The site on this TetR-family regulatory protein from Carnobacterium posed a problem of mixed chemistry. Its helices presented phenylalanine, methionine and isoleucine side chains, interspersed with lysines and other polar residues and adjoined by a largely polar loop. A binder had to cover the nonpolar surface without burying charges that had no partner.

Target sequence: MPTQTFFNLPIDKQKRLLDAASTEFSRVPLTEASINNIIKLAEISRGSFYQYFKDKEDLYYYFFATLKQDSKKMLEDCLKEANGDLFLGYQNYFPKMLTMITEDKQASFFKHMFLHMDYRTSREVTPEAMKKRECEHKKDRHHNHFADFVNADLLKIDSDEDFHSLFKVMMTFLFQTIGDAFAKELPRDEVIASFNKKLFWLRDGVYVKSEGEK

Starting design, a helical minibinder of 72 residues: MTLEEVEVLIEVAHLMAMSDDEGIIDAAYDLMRELKQALDELLDNSDDPEERKRIKQAKKLLAFYRVMPSFF

Computed backbone of the complex, before any changes:
């Protein structure tokens, strides 16, 4: 975790350091990443770096945590803009998530992170902090706060457990579609069309329909 | 283990990783480790370019599923 000294920095300085992290961790895998490159990019001293972070791994996992929070915020915003329409929210969310993982400046970061798992350089890819974050994500899934942004009256669901199950189905389709795109290097328009088709099929079965007198 | 079997089990491991149950999630990551080892062996023993491409795609998908469920 970053120090309080880091969090007391002006937001622009915090962002500059995270941008430097993004650049260096996108350039090479974590094991090859250089604090010297990060401090040059962030225009800070080596001494200042150690006032903010214990080591490069501390910065790496904080940067990863910011990406997770950004992806959650993106989904919240898409659901709000859709006035709580779950499927319209996901239709708008999917292209943004696809861009972040495969096309944006962070895409190389994700590629390097995945490659660490493939190379079996276990100390670099699955450190104790990453295992702890896996537990935190399981805990986050348990407290599914996205229900607060969804109009349940639009859906054929009976409980919070039903919503949580539906949410997991939606995320499973999203991850399967992006995972396939990453593995096979599929064109963006094909990937988006694929997800929208799955979304359309699921929506017709899940949305409440007008039944007239019945 | 055949490549077809491994490809099926990659999808099973993904679904297990999406569970609420800690025991099932732990089993998912154990399975992913075994599948990675199986894919490495299949790649080492394959001379067919199409099969090698398919194995490499499976390794990328497995790596993706190891990480991305943790996002939510």
């Amino acid at each position: 975790m970053p120090t309080q000294t880091f969090f007391n920095l002006p937001i622009d300085k915090q962002k500059r350091l995270l941008d430097a992290a993004s650049t260096e961790f996108s350039r090479v895998p974590l094991t090859e990443a250089s604090i010297n490159n990060i401090i040059k990019l962030a225009e800070i001293s080596r001494g200042s770096f150690y006032q903010y972070f214990k080591d490069k791994e501390d910065l790496y996992y904080y940067f990863f945590a910011t990406l997770k929070q950004d992806s959650k915020k993106m989904l919240e915003d898409c659901l709000k803009e859709a006035n709580g329409d779950l499927f319209l929210g996901y239709q708008n969310y999917f292209p943004k998530m696809l861009t972040m993982i495969t096309e944006d400046k962070q895409a190389s970061f994700f590629k390097h992170m995945f490659l660490h798992m493939d190379y079996r350089t276990s100390r670099e890819v699955t450190p104790e902090a990453m295992k702890k974050r896996e537990c935190e994500h399981k805990k986050d899934r348990h407290h599914n706060h996205f229900a607060d942004f969804v109009n349940a009256d639009l859906l054929k669901i009976d409980s919070d457990e039903d919503f949580h199950s539906l949410f997991k189905v939606m995320m499973t389709f999203l991850f399967q579609t992006i995972g396939d795109a990453f593995a096979k290097e599929l064109p963006r328009d094909e990937v988006i069309a694929s997800f929208n088709k799955k979304l359309f099929w699921l929506r017709d079965g899940v949305y409440v329909k007008s039944e007239g007198e019945k | 283990m055949t490549l077809e079997e491994v490809e099926v089990l990659i999808e099973v491991a993904h679904l297990m990783a999406m569970s609420d149950d800690e025991g099932i999630i732990d089993a998912a990551y154990d399975l992913m480790r075994e599948l990675k080892q199986a894919l490495d062996e299949l790649l080492d023993n394959s001379d067919d370019p199409e099969e090698r491409k398919r194995i490499k795609q499976a390794k990328k998908l497995l790596a993706f599923y190891r990480v991305m469920p943790s996002f939510f």

All structures and binding changes described here were computed, and none was measured in the laboratory. Each variant was made from the best design so far, called the parent. Substitutions always refer to the binder, and target residues are marked as such.

## Variant 1: E11A, S19Q

When E11A and S19Q were modeled, the complex was essentially unaffected. In helix 1, E11 had only grazed target Q176, and alanine made no lasting contact. Loop residue 19 brushed target K168 as either serine or glutamine. Both positions appeared peripheral, and the starting design remained the parent.

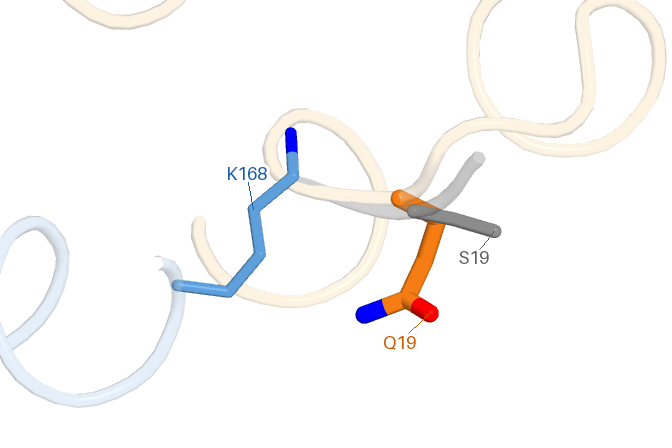
S19Q beside target K168, with the old side chain in gray, the new one in orange and the target in blue. Dashes in these pictures mark polar contacts in a single prediction; some don't hold up in repeat predictions, and the text doesn't count them.

## Variant 2: R33Y, Q57E

The R33Y/Q57E variant had a higher predicted affinity than the parent. In helix 2, R33 had lacked a steady partner, whereas tyrosine lay against target loop residues Y119 and R120. Binder K36 and L62 also came to rest on target Y119, and the A63 backbone hydrogen-bonded to it. Residue 57 in helix 3 met target K184 before and after, although glutamate may have complemented its charge. The contacts suggested that Y33 mattered more, but neither substitution was isolated. Both were carried forward.

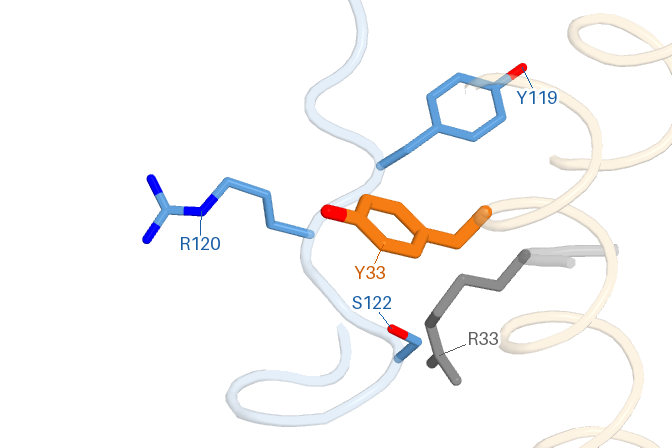
R33Y with target Y119, R120 and S122.

## Variant 3: V67Q, F72D

Two substitutions, V67Q and F72D, were made, and the computed outcome was a large decline in binding. The C-terminal F72 had nestled among target S71, K72, F146, F167, M171 and F175, while aspartate kept only a glancing contact with target K72. In helix 3, Q67 retained target M113, F114 and M117 but lost target F64. Polar groups are costly to strip of water, and these mostly nonpolar surroundings probably offered little in return.

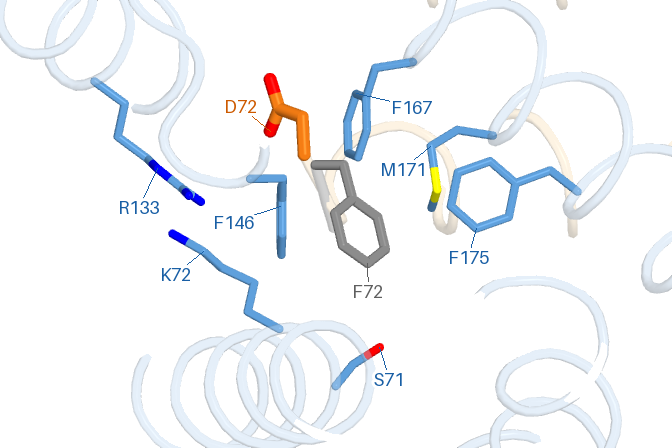
F72D with target S71, K72, F146, F167, M171 and F175.

## Variant 4: S70G, F71M

With S70G and F71M in place, predicted binding was about the same as for the parent. Near the end of helix 3, M71 kept the contacts with target F64 and K68 but not those with target S71 and F110. G70 exchanged the faint contacts of serine for a backbone hydrogen bond to target K68, and binder R66 gained one to the backbone of target Y119. Gains and losses may have balanced, and the parent was retained.

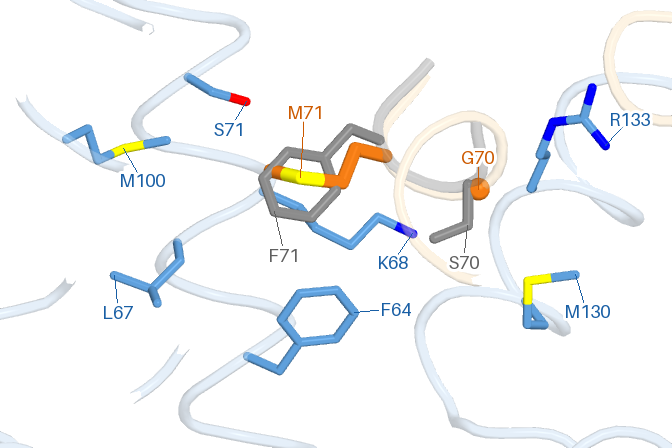
F71M and S70G with target F64, L67, K68 and S71.

## Variant 5: V67W, F71Y

The V67W/F71Y variant was expected to bind more weakly than the parent. W67 left target F64 and extended to target V125, T126 and P127. Y71 added target L67 and M100, with a hydrogen bond to the backbone of the former. Meanwhile, binder R66 lost target M117, and F72 lost target F167. The wider contacts did not explain the decline, although the added bulk may have disturbed neighboring residues.

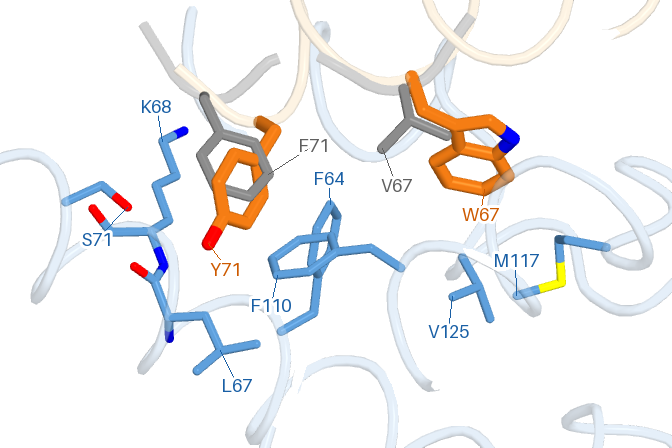
F71Y and V67W with target F64, L67, K68, F110, M117 and V125.

## Variant 6: D30S, A63T

After D30S and A63T, the binder was predicted to hold the target far more loosely than the parent did. Residue 30 in helix 2 was marginal in both forms. In helix 3, A63 had sat against target F114, and threonine added packing with target M117 and Y119 and hydrogen bonds to target Y119 and the F114 backbone. However, binder F64 lost target I101 and F182, and H14 lost target T172. The branched side chain plausibly shifted the helix at its neighbor's expense.

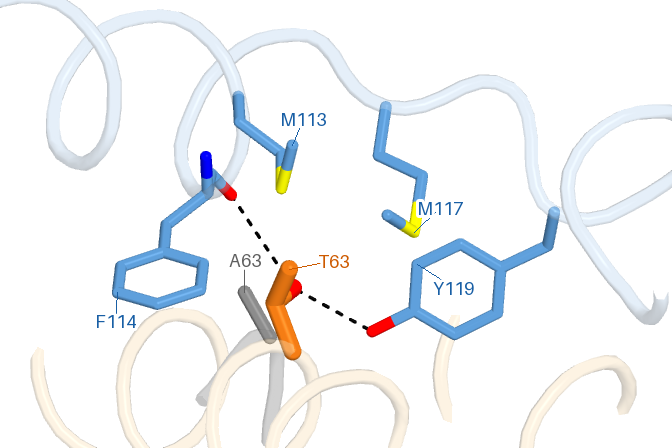
A63T with target M113, F114, M117 and Y119.

## Variant 7: F64N, F71V

When F64N and F71V were modeled, the complex was greatly destabilized, and the binder could not be placed reliably. In the parent, binder F64 projected from helix 3 among target I101, F114, F175, I178, G179 and F182, while F71 covered target F64, K68, S71 and F110. A polar asparagine and a short valine presumably could not replace the surface buried by the two rings.

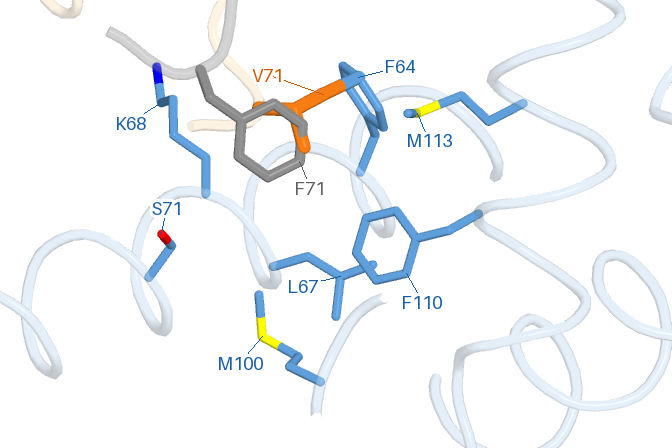
F71V with target F64, K68, S71 and F110.

## Variant 8: E22Y, A63P

The E22Y/A63P variant had a much lower predicted affinity than the parent and no well-defined binding mode. E22 in helix 2 had merely skimmed target K132, whereas A63 touched target F114 and bonded through its backbone to target Y119. Proline lacks the amide hydrogen needed within a helix, so distortion of helix 3 was the likelier cause.

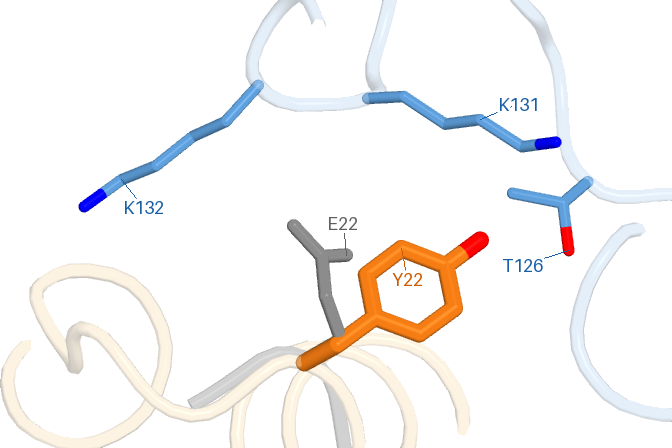
E22Y, laid onto the parent's pose, with target T126, K131 and K132.

## Variant 9: Y65G, F72E

The binder received Y65G and F72E, and computed binding fell steeply. Glycine removed the contact of Y65 with target Q176 and may have loosened helix 3. E72 gave up the snug fit of phenylalanine, making only tenuous contact with target K68, M171 and F175, and binder F64 lost target I101. As in variant 3, a carboxylate seemed ill suited to the pocket around residue 72.

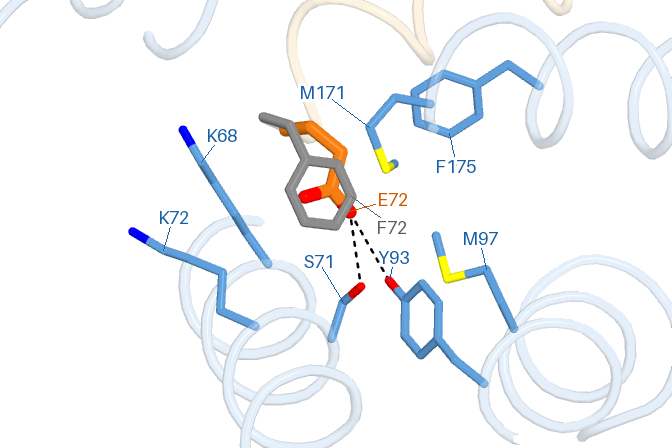
F72E with target K68, S71, K72, M171 and F175.

## Variant 10: D20T, E57F, V67I

With D20T, E57F and V67I in place, predicted binding was far weaker than for the parent. Loop residue D20 had formed a salt bridge with target K168 and a hydrogen bond to target H164. Threonine still touched the histidine but made neither bond. F57 added target A183 while removing a negative charge beside target K184, and I67 kept the partners of valine. Loss of the acidic groups was a plausible cause, though crowding at position 67 could not be excluded.

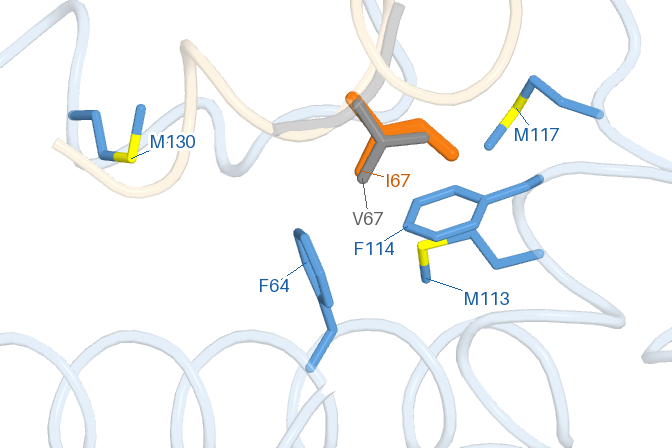
V67I with target F64, M113, F114 and M117.

## Variant 11: L62H, A63S

The L62H/A63S variant was expected to bind less tightly than the parent. L62 in helix 3 had leaned on target Y119, but histidine found no stable partner, and binder K36 also lost that tyrosine. S63 hydrogen-bonded to the backbone of target F114 but lacked alanine's backbone bond to target Y119. A poorer grip on the target loop probably accounted for the decline.

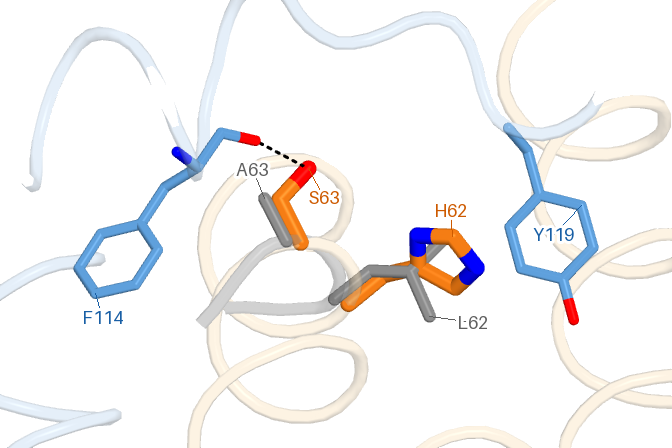
A63S and L62H with target F114 and Y119.

## Variant 12: H14F, F71W

After H14F and F71W, the binder was predicted to hold the target more tightly than the parent did. In helix 1, H14 had contacted only target T172, whereas phenylalanine also reached target F175 and Q176. W71 kept the partners of F71, added target L67 and M97, and hydrogen-bonded to target S71. Greater nonpolar burial at either position may have outweighed losses elsewhere, including the contact of binder M68 with target I101. This variant became the parent.

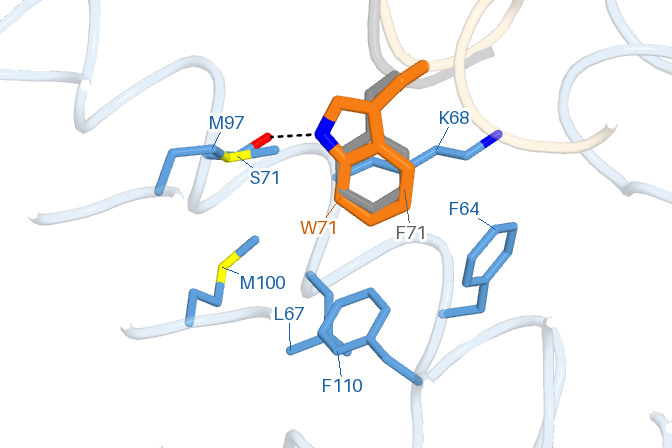
F71W with target F64, L67, K68, S71, M97 and F110.

## Variant 13: A63G, W71F, F72M

When A63G, W71F and F72M were modeled, the complex was stabilized. G63 no longer touched target F114 but kept its backbone bond to target Y119, and binder L62 gained another. The restored F71 gave up the extra contacts of tryptophan and reached target F175. M72 exchanged target K72 and F146 for target F167 and K168 while keeping target M171 and F175. A smaller residue 63 and a flexible residue 72 may have let helix 3 seat better, but the contributions were not separable. All three substitutions were carried forward.

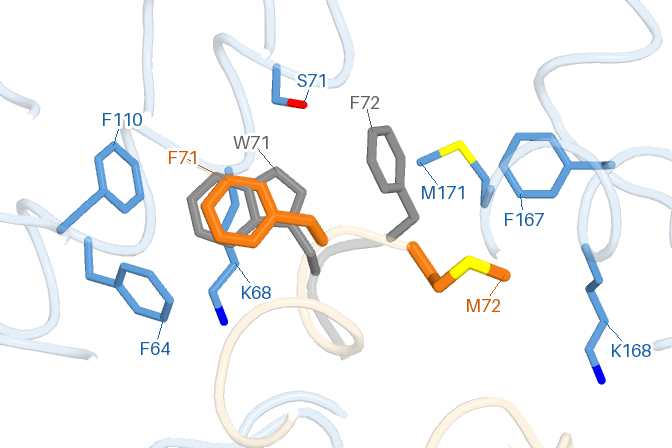
W71F and F72M with target F64, K68, S71, F110, F167 and M171.

## Variant 14: K36F, F64P, Y65H

The predicted affinity of the K36F/F64P/Y65H variant was far below that of the parent, and no dependable complex emerged. K36 had rested on target Y119, Y65 on target Q176, and binder F64 among target F114, F175, I178, G179 and F182. Proline would be expected both to vacate that pocket and to kink helix 3, although the other substitutions may have contributed.

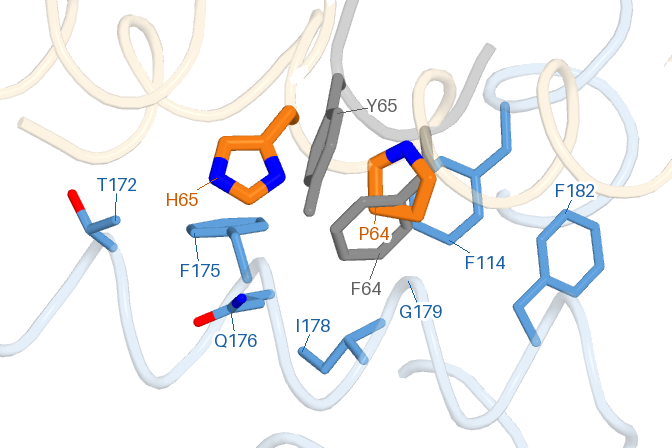
F64P and Y65H with target F114, F175, Q176, I178, G179 and F182.

## Variant 15: D20H, F64I, M68R

D20H, F64I and M68R were introduced together, and the computed outcome was a severe decline that left the binder's position uncertain. M68 in helix 3 had lain against target I101, F114 and F175, an unpromising setting for a charged arginine. Isoleucine kept position 64 nonpolar but lacked the reach of the ring, and H20 removed the carboxylate paired with target K168. Any of the three could have been responsible.

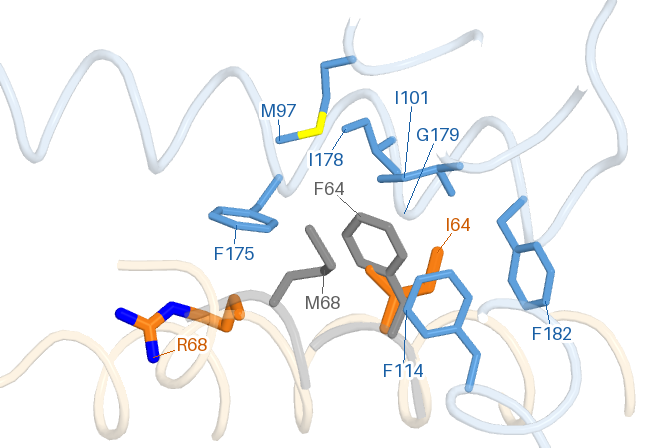
F64I and M68R with target I101, F114, F175, I178 and F182.

## Variant 16: M18I, D20I, D26E

With M18I, D20I and D26E in place, predicted binding was weaker than for the parent. M18 in helix 1 had reached target M171 and F175 and made a backbone hydrogen bond to target K168, whereas isoleucine simply lay against that lysine. I20 lost the polar bonds to target H164 and K168, and E26 in helix 2 lost a fleeting contact with target R123. A new hydrogen bond from binder E11 to target Q176 apparently did not compensate.

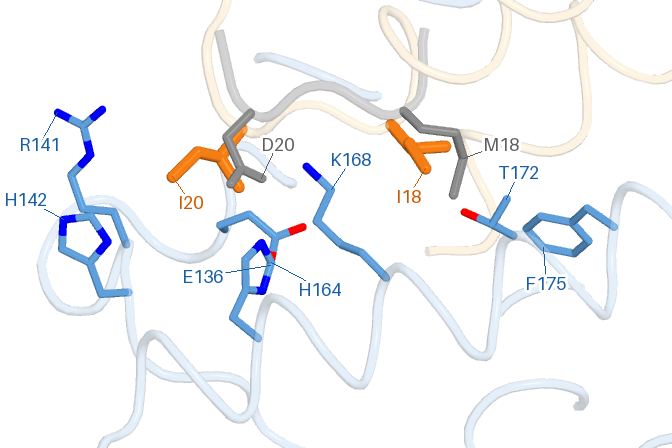
M18I and D20I with target E136, R141, H164, K168 and F175.

## Variant 17: M18H, D20Q, Y33M

The M18H/D20Q/Y33M variant was expected to bind much more weakly than the parent. H18 preserved the backbone bond to target K168 but lost target M171 and F175. Q20 formed no salt bridge and only grazed target R141 and H164. M33 kept target Y119 but not target R120, and binder L62 disengaged from the same tyrosine. Weakening separate parts of the interface at once may explain the size of the decline.

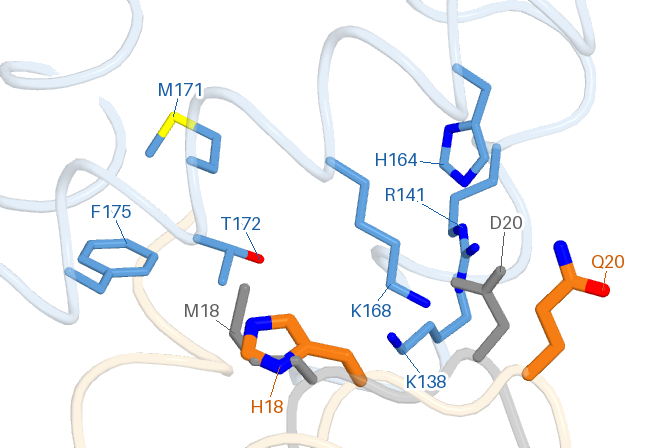
M18H and D20Q with target R141, H164, K168, M171 and F175.

## Final design

Variant 13 was the best design overall, with a confidently modeled interface and far better predicted binding than the starting design. It carried H14F, R33Y, Q57E, A63G and F72M, position 71 having returned to phenylalanine.

Final sequence: MTLEEVEVLIEVAFLMAMSDDEGIIDAAYDLMYELKQALDELLDNSDDPEERKRIKEAKKLLGFYRVMPSFM

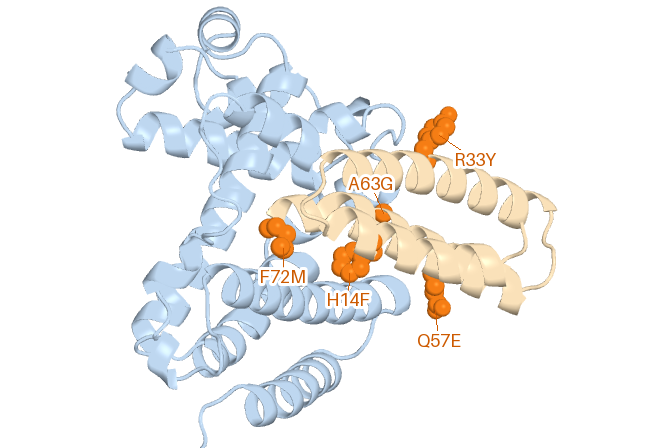
The final complex, with the target in pale blue, the binder in pale orange and the side chains that differ from the start as orange spheres.

## Preferences of the site

Because substitutions were always combined, preferences at single positions remained inferences. The predictions favored a nonpolar face along binder helix 3 and the C-terminus, with phenylalanine at 64, valine at 67, methionine at 68 and methionine or phenylalanine at 72, covering the surface around target F114, M171 and F175. Position 71 was more tolerant, accepting phenylalanine, tryptophan or methionine. Binder F14 and M18 extended this cover from helix 1.

At the margins, the predictions favored aspartate at 20 for target H164 and K168, and Y33, K36 and L62 gathered around target Y119, with only glycine or alanine at 63. They disfavored charged or strongly polar groups on the nonpolar face, proline in helix 3 and loss of the carboxylate at 20. Larger side chains at 63 or 67 also accompanied weaker predicted binding, even when they added contacts of their own.